# Tuning a nanobody against NusB

The target is transcription antitermination protein NusB from *Geotoga petraea*.

Target sequence: MDISPVREFSFTILFQLNYRELNEEDIEFLIEENSKDAKLDQKSINQSKKYIQDLLSKREEIDNNIKKQLKNWKFERLGFVEKTSLRMGFYELEFKKNVPFKVAIDESIKLTKKYGEEKSIKFVNGLLDRFAKGIYSSNEG

Starting nanobody, numbered sequentially along the chain: DVQLVESGGGLVQPGGSLRLSCAASESKFLKLDVAWYRQGPGEQRELVAVIQRSGKIWYADSVKGRFTISRDNAKNMVYLLMSNLRPEDTAVYYCNRIIGKPWGQGTQVTVSS

Here is the predicted structure of the unmutated complex.
Amino acid sequence: MDISPVREFSFTILFQLNYRELNEEDIEFLIEENSKDAKLDQKSINQSKKYIQDLLSKREEIDNNIKKQLKNWKFERLGFVEKTSLRMGFYELEFKKNVPFKVAIDESIKLTKKYGEEKSIKFVNGLLDRFAKGIYSSNEG
Amino acid sequence: DVQLVESGGGLVQPGGSLRLSCAASESKFLKLDVAWYRQGPGEQRELVAVIQRSGKIWYADSVKGRFTISRDNAKNMVYLLMSNLRPEDTAVYYCNRIIGKPWGQGTQVTVSS
């Protein structure tokens, strides 16, 4: 199963931010430290930096949209794999309109398959699909 | 290739203590963030504690102040000392790399009177 290298690296950074306290310097250091072990060229690392920074700048809105699909009281119980996959998927669905919505969903599912539990795949897919239908059905006319 | 194997689980009364061990097979252990996870009956697996390769430590709010993660690099071991245990701490405990499959068999902790 082929996963986008930029998305996969971004996933590993964003996952760690669930247990690391955030500030701007910590994020940059984390990316630099982890890039030494990644087998990515510098162009891909730079693409991941931009992806991560943009996502985090919109994190509150992304999380609120996830909570709406979850009826808020369940958000704190999400595992870090599910939370990270959902953040990336919701981010792309809402803010990366040049990415086909099926690609955004499929890439998040691939990450969930690789790093999460089998039962999480259906859960993540259902939330992403429902959110995408709310966005794209109004635009399809 | 680093394998991490859990041990030290058991039955304990509320308020009691246990120390879980995570044994690594190779010196590559020093290059890993190592985490303890747990999975209670019918629940999703949750991250409990992380010891980063830098030595920095993170705890989930549900265990902060009661659990202590530590590492012994000479022995290639990571430990989870669990104190003041509660029935809700009952779970299979796993150690693993921060983001990783496969999971080991884990070690069962049961807190019951």

Every structure and every effect on binding described here comes from computation, not experiment.

## Trial 1: V50F

The starting design is our first reference, the running best against which a mutation is judged. Its V50, in CDR2, rests against the target's Y19. Changing it to phenylalanine decreases the binder's predicted affinity.

The variant cannot be placed on the target with confidence, so there are no new contacts to read. A rigid aromatic ring may be too bulky for this spot.

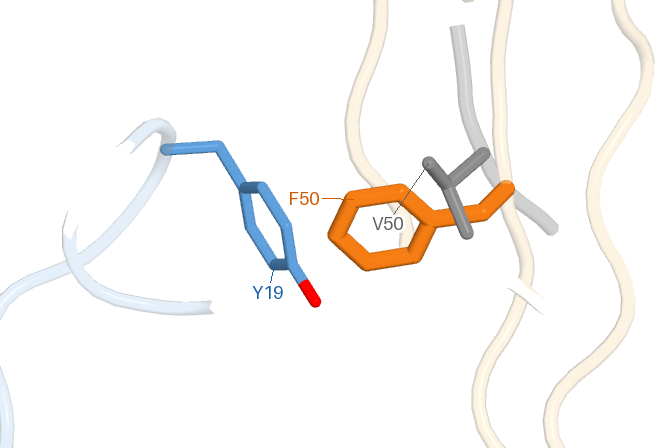
The binder's V50F beside target Y19, with the old side chain in gray, the new one in orange and the target in blue. Here and below, any dashes link polar atoms that lie close in one sampled model; the discussion ignores those that don't recur across predictions.

## Trial 2: I98V

I98, in the binder's CDR3, lies against the target's F15 and Y19. With valine in its place, the binder is predicted to bind better, and I98V joins the reference.

V98 keeps both aromatic partners, and the binder's K101 picks up a contact with target Y115. Shedding one carbon may let the loop settle more comfortably.

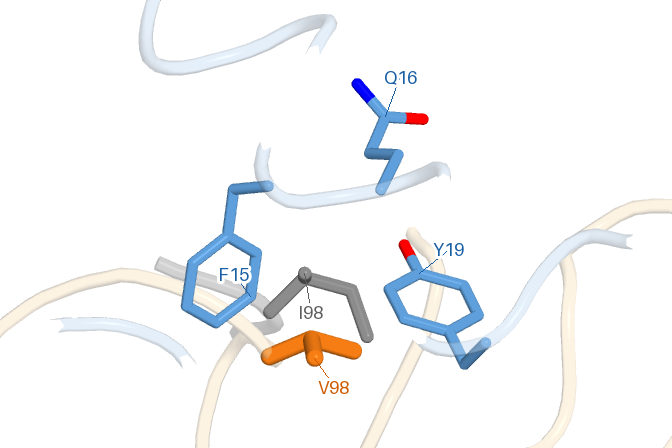
The binder's I98V with target F15, Q16 and Y19.

## Trial 3: I99T/K101Y

Both mutations are in CDR3. I99 sits in a largely hydrophobic target patch made of F11, T12, F15 and Y115. K101 touches the target's Y115 and hydrogen-bonds to its backbone at K113 and G116. The I99T/K101Y variant loses predicted affinity.

T99 no longer reaches F11, and Y101 leans on target K114 without the backbone hydrogen bonds. Either loss could be responsible.

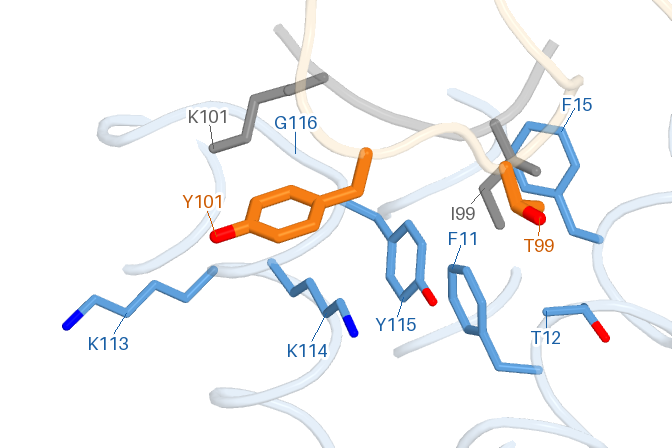
The binder's I99T/K101Y with target F11, T12, F15 and K113 through G116.

## Trial 4: Q52R

Q52, in CDR2, touches the target's Y19 and R20 and forms a hydrogen bond with R20. For Q52R, the computed result is a large loss relative to the reference.

The new arginine reaches the same residues, but the hydrogen bond is gone and its positive charge sits close to that of R20. Trading a polar partner for a repulsive one likely explains the drop.

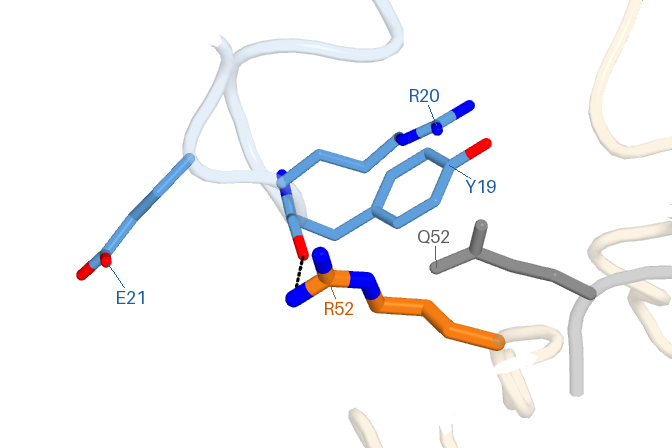
The binder's Q52R with target Y19, R20 and E21.

## Trial 5: W58L/K101H

W58, in CDR2, spans the target's Y19 and F80, while K101 holds the target backbone near Y115. Together, W58L and K101H sharply decrease predicted affinity.

L58 keeps only Y19, H101 finds no lasting partner, and the binder shifts. Its R97 gains a salt bridge to target D37, but its Q52 stops nestling against R20 and its R53 loses a salt bridge to target E33. Both mutations remove contacts, so the blame cannot be divided.

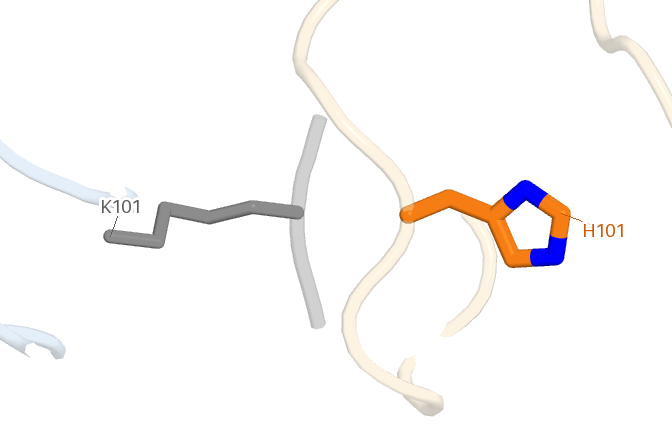
The binder's K101H, with the old and new binders superimposed.

## Trial 6: D33F/I99P

D33, in CDR1, touches and hydrogen-bonds to the target's Y19 and forms a salt bridge with R20. I99 occupies the target patch around F15. With D33F/I99P in place, the binder is expected to bind far worse.

No reliable binding arrangement emerges. Phenylalanine cannot supply aspartate's polar bonds, and proline constrains the loop's backbone, so either could be disruptive.

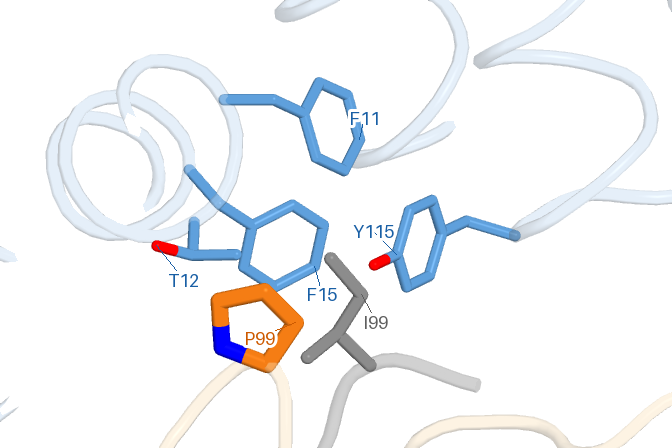
The binder's I99P with target F11, T12, F15 and Y115.

## Trial 7: D33W

This time D33, the partner of target Y19 and R20, changes alone. The D33W variant loses a great deal of predicted affinity.

Again the binder's position is uncertain. A change at 33 is enough to do this, probably because the charge is lost, though tryptophan's bulk could contribute.

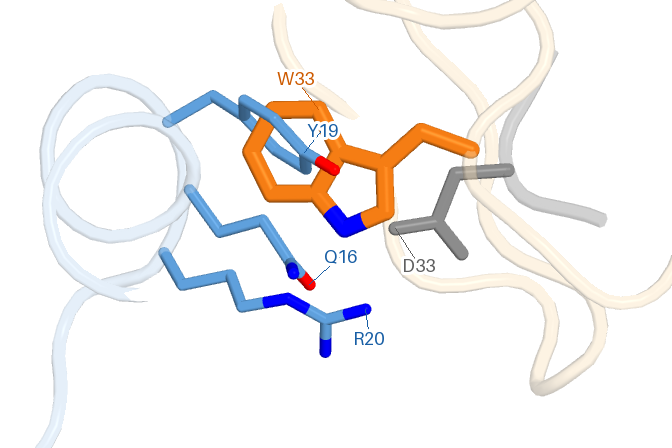
The binder's D33W, superimposed on the reference complex, with target Q16, Y19 and R20.

## Trial 8: K28S/I99L

K28, in CDR1, has no lasting contact with the target, while I99 touches target F11, T12, F15 and Y115. The computed result for K28S/I99L is a gain, and both mutations enter the reference.

S28 also stays clear of the target, and L99 keeps the same partners. Elsewhere, the binder's R53 no longer sits near the like charge of target R20. Leucine's shape may suit the patch better, or the eased repulsion may help, but neither mutation is tested alone.

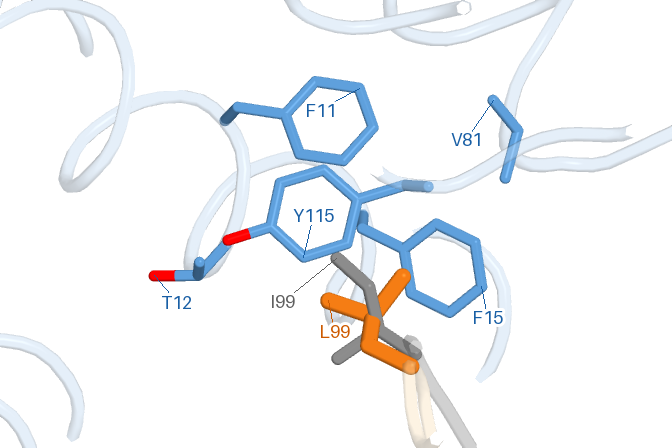
The binder's I99L with target F11, T12, F15, V81 and Y115.

## Trial 9: D33G

Glycine removes the D33 side chain that bonds to target Y19 and R20. This change greatly decreases the binder's predicted affinity.

G33 makes no dependable contact, and the binder moves. Its framework residue L47 now meets Y19, while its R45 loses a salt bridge to target E117. Since glycine adds no bulk, the aspartate's own interactions appear to be what matters.

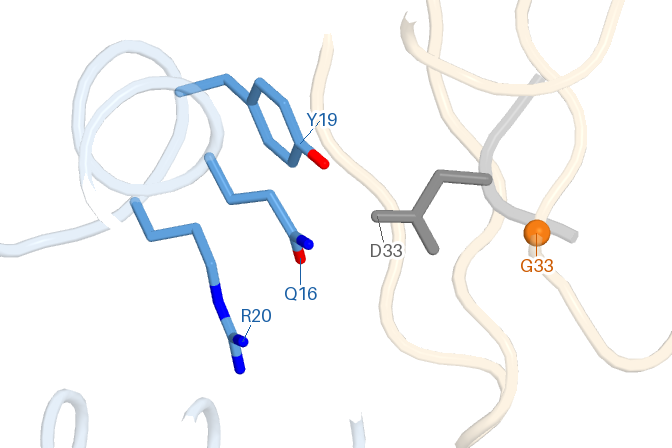
The binder's D33G with target Q16, Y19 and R20.

## Trial 10: K31R/L32K

Neither K31 nor L32, both in CDR1, engages the target consistently. With K31R/L32K in place, the binder is predicted to bind about the same, and the reference stays as it is.

R31 remains unengaged, while K32 forms a salt bridge with target D37. The contacts don't explain why this brings no gain, though exposed salt bridges often barely repay the cost of displacing water.

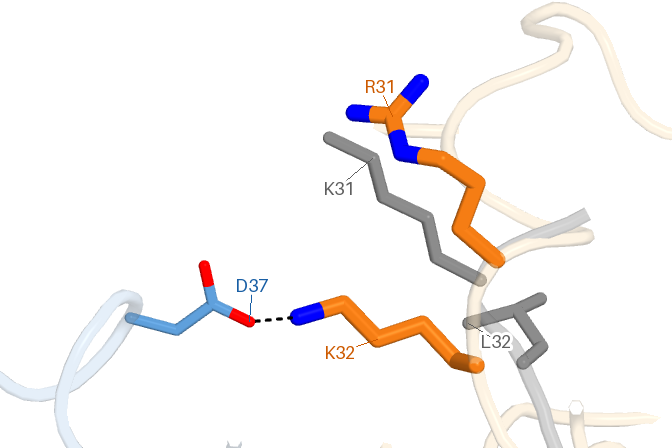
The binder's K31R/L32K with target D37.

## Trial 11: D33L/W58F

D33 bonds to the target's Y19 and R20, and W58 covers its Y19 and F80. The D33L/W58F variant suffers a large loss of predicted affinity.

The complex cannot be modelled with confidence. Leucine is close to aspartate in size but has no charge, so the result fits a need for the acid at 33. That could account for the whole loss, leaving W58F's effect unknown.

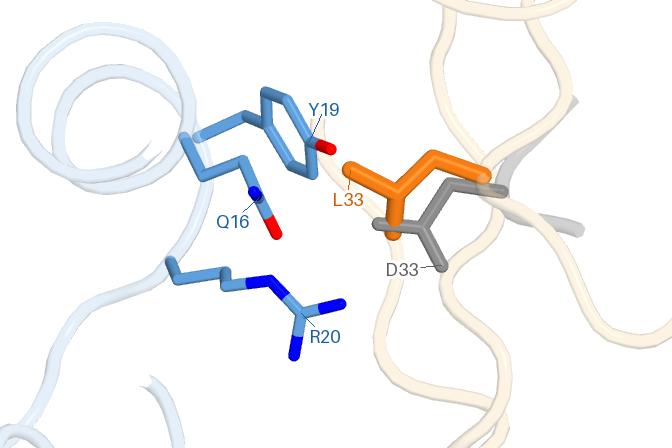
The binder's D33L, superimposed on the reference complex, with target Q16, Y19 and R20.

## Trial 12: V50A

Alanine shortens V50, which rests against target Y19. The computed result is a loss relative to the reference.

A50 still touches Y19, but presumably covers less of the ring. With phenylalanine also scoring worse, this position seems to prefer an intermediate size.

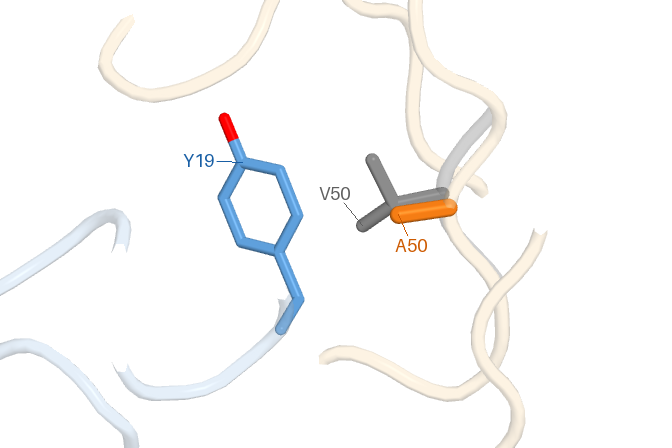
The binder's V50A with target Y19.

## Trial 13: K31R/Q52A

K31 has no regular target partner, whereas Q52 lies against target Y19 and hydrogen-bonds to R20. Changing both sharply decreases predicted affinity.

R31 only grazes target K36. A52 loses Y19 and the hydrogen bond, and merely brushes R20. Q52A is the likelier cause, since K31R was part of a neutral pair in trial 10.

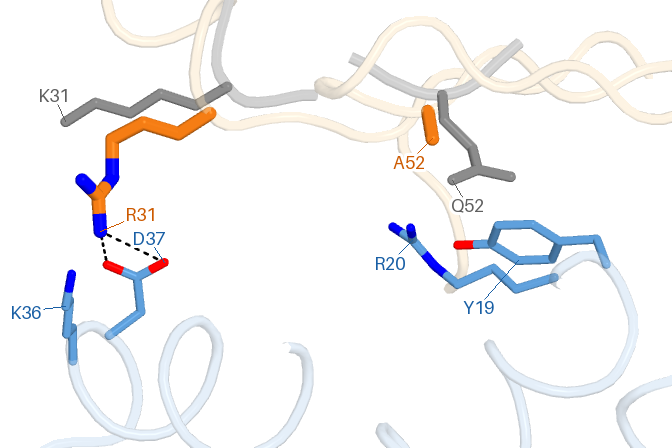
The binder's K31R/Q52A with target Y19, R20, K36 and D37.

## Trial 14: L99V

L99 sits among the target's F11, T12, F15 and Y115. With valine there, the binder is expected to bind far worse.

V99 touches the same residues, so the contacts alone don't explain the drop. Being shorter than leucine or isoleucine, it may fill the patch less completely. The same isoleucine-to-valine size step that helped at 98 need not suit its neighbor.

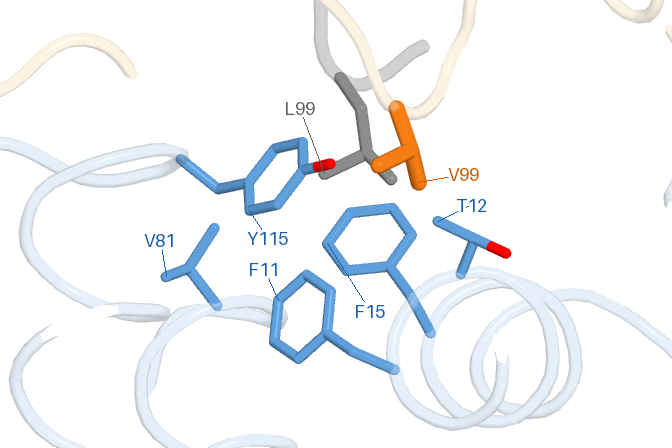
The binder's L99V with target F11, T12, F15, V81 and Y115.

## Trial 15: V50F/K101I

V50 touches target Y19, and in the current reference K101 only skims the target from K113 to G116. The V50F/K101I variant loses much of its predicted affinity.

F50 reaches both Y19 and F80, but the binder shifts and I101 just grazes target D37. The binder's Q52 loses its hold on R20, and its Q44 parts from target K119. V50F was already unfavorable alone, so the ring may be pushing the binder out of place; K101I's share is unclear.

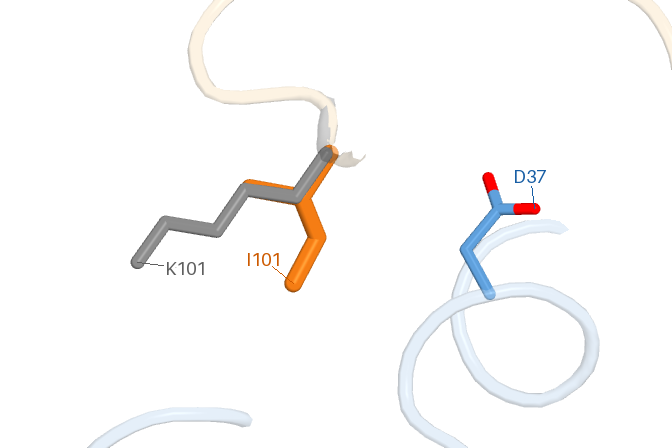
The binder's K101I near target D37, with the old and new binders superimposed.

## Trial 16: L32K/V50I

L32 has no stable target contact, and V50 lies against target Y19. The computed result for L32K/V50I is a gain, and the pair becomes part of the reference.

K32 again forms a salt bridge with target D37, and I50 stays on Y19. That bridge brought no net gain in trial 10, which hints that isoleucine helps by covering more of the ring without phenylalanine's bulk. V50I is never tested alone, though, so this remains an inference.

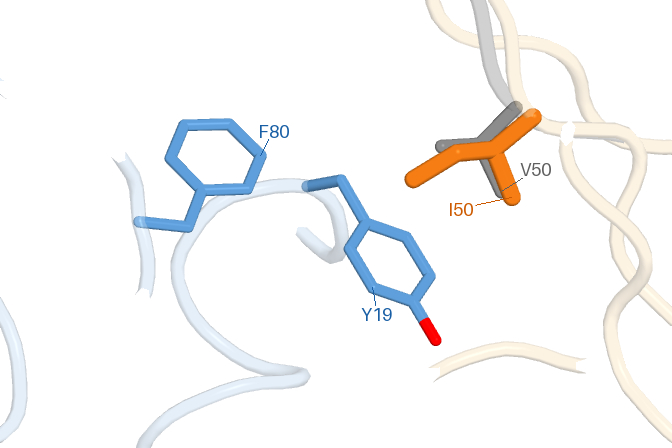
The binder's V50I with target Y19 and F80.

## What NusB wants from a binder

The best design carries K28S/L32K/V50I/I98V/I99L. It is predicted to bind far better than the starting nanobody, with a confidently modelled interface.

Final sequence: DVQLVESGGGLVQPGGSLRLSCAASESSFLKKDVAWYRQGPGEQRELVAIIQRSGKIWYADSVKGRFTISRDNAKNMVYLLMSNLRPEDTAVYYCNRVLGKPWGQGTQVTVSS

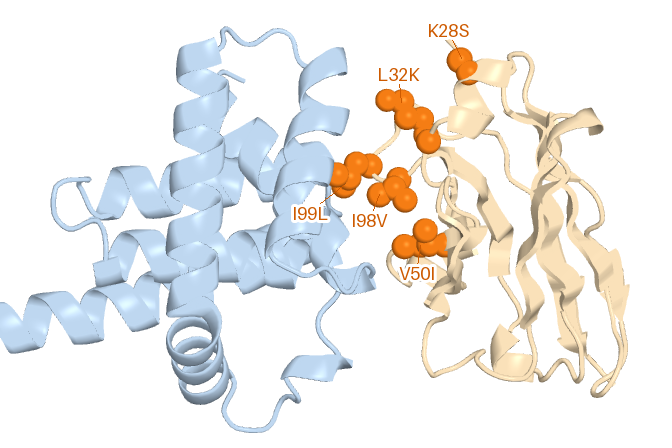
The final complex, with the target in pale blue, the binder in pale orange and side chains that differ from the start as orange spheres.

The predictions center on the target's Y19 and R20. They favor aspartate at binder position 33 and glutamine at 52, each giving R20 a polar partner. Around Y19 they favor a mid-sized branched side chain at 50, isoleucine in the best design, and valine at 98. W58, which links Y19 to target F80, is worth keeping, although it was only changed alongside other residues.

The target patch of F11, T12, F15 and Y115 appears to want a hydrophobic side chain longer than valine at binder position 99, with leucine in the best design. Lysine at 101 offers a hydrogen bond to the nearby target backbone, and every pair that replaced it fared worse.

Around the edges, the binder's K32, R45 and R53 form salt bridges with target D37, E117 and E33. Its framework also contributes Q44, which hydrogen-bonds to target S120, and L47, which rests on F80. The individual worth of these contacts is untested.

The predictions disfavor removing the acid at 33, putting a positive charge or a stub at 52, using alanine or phenylalanine at 50, and shortening 99. They reward small adjustments of shape that leave the polar bonds to Y19 and R20 intact.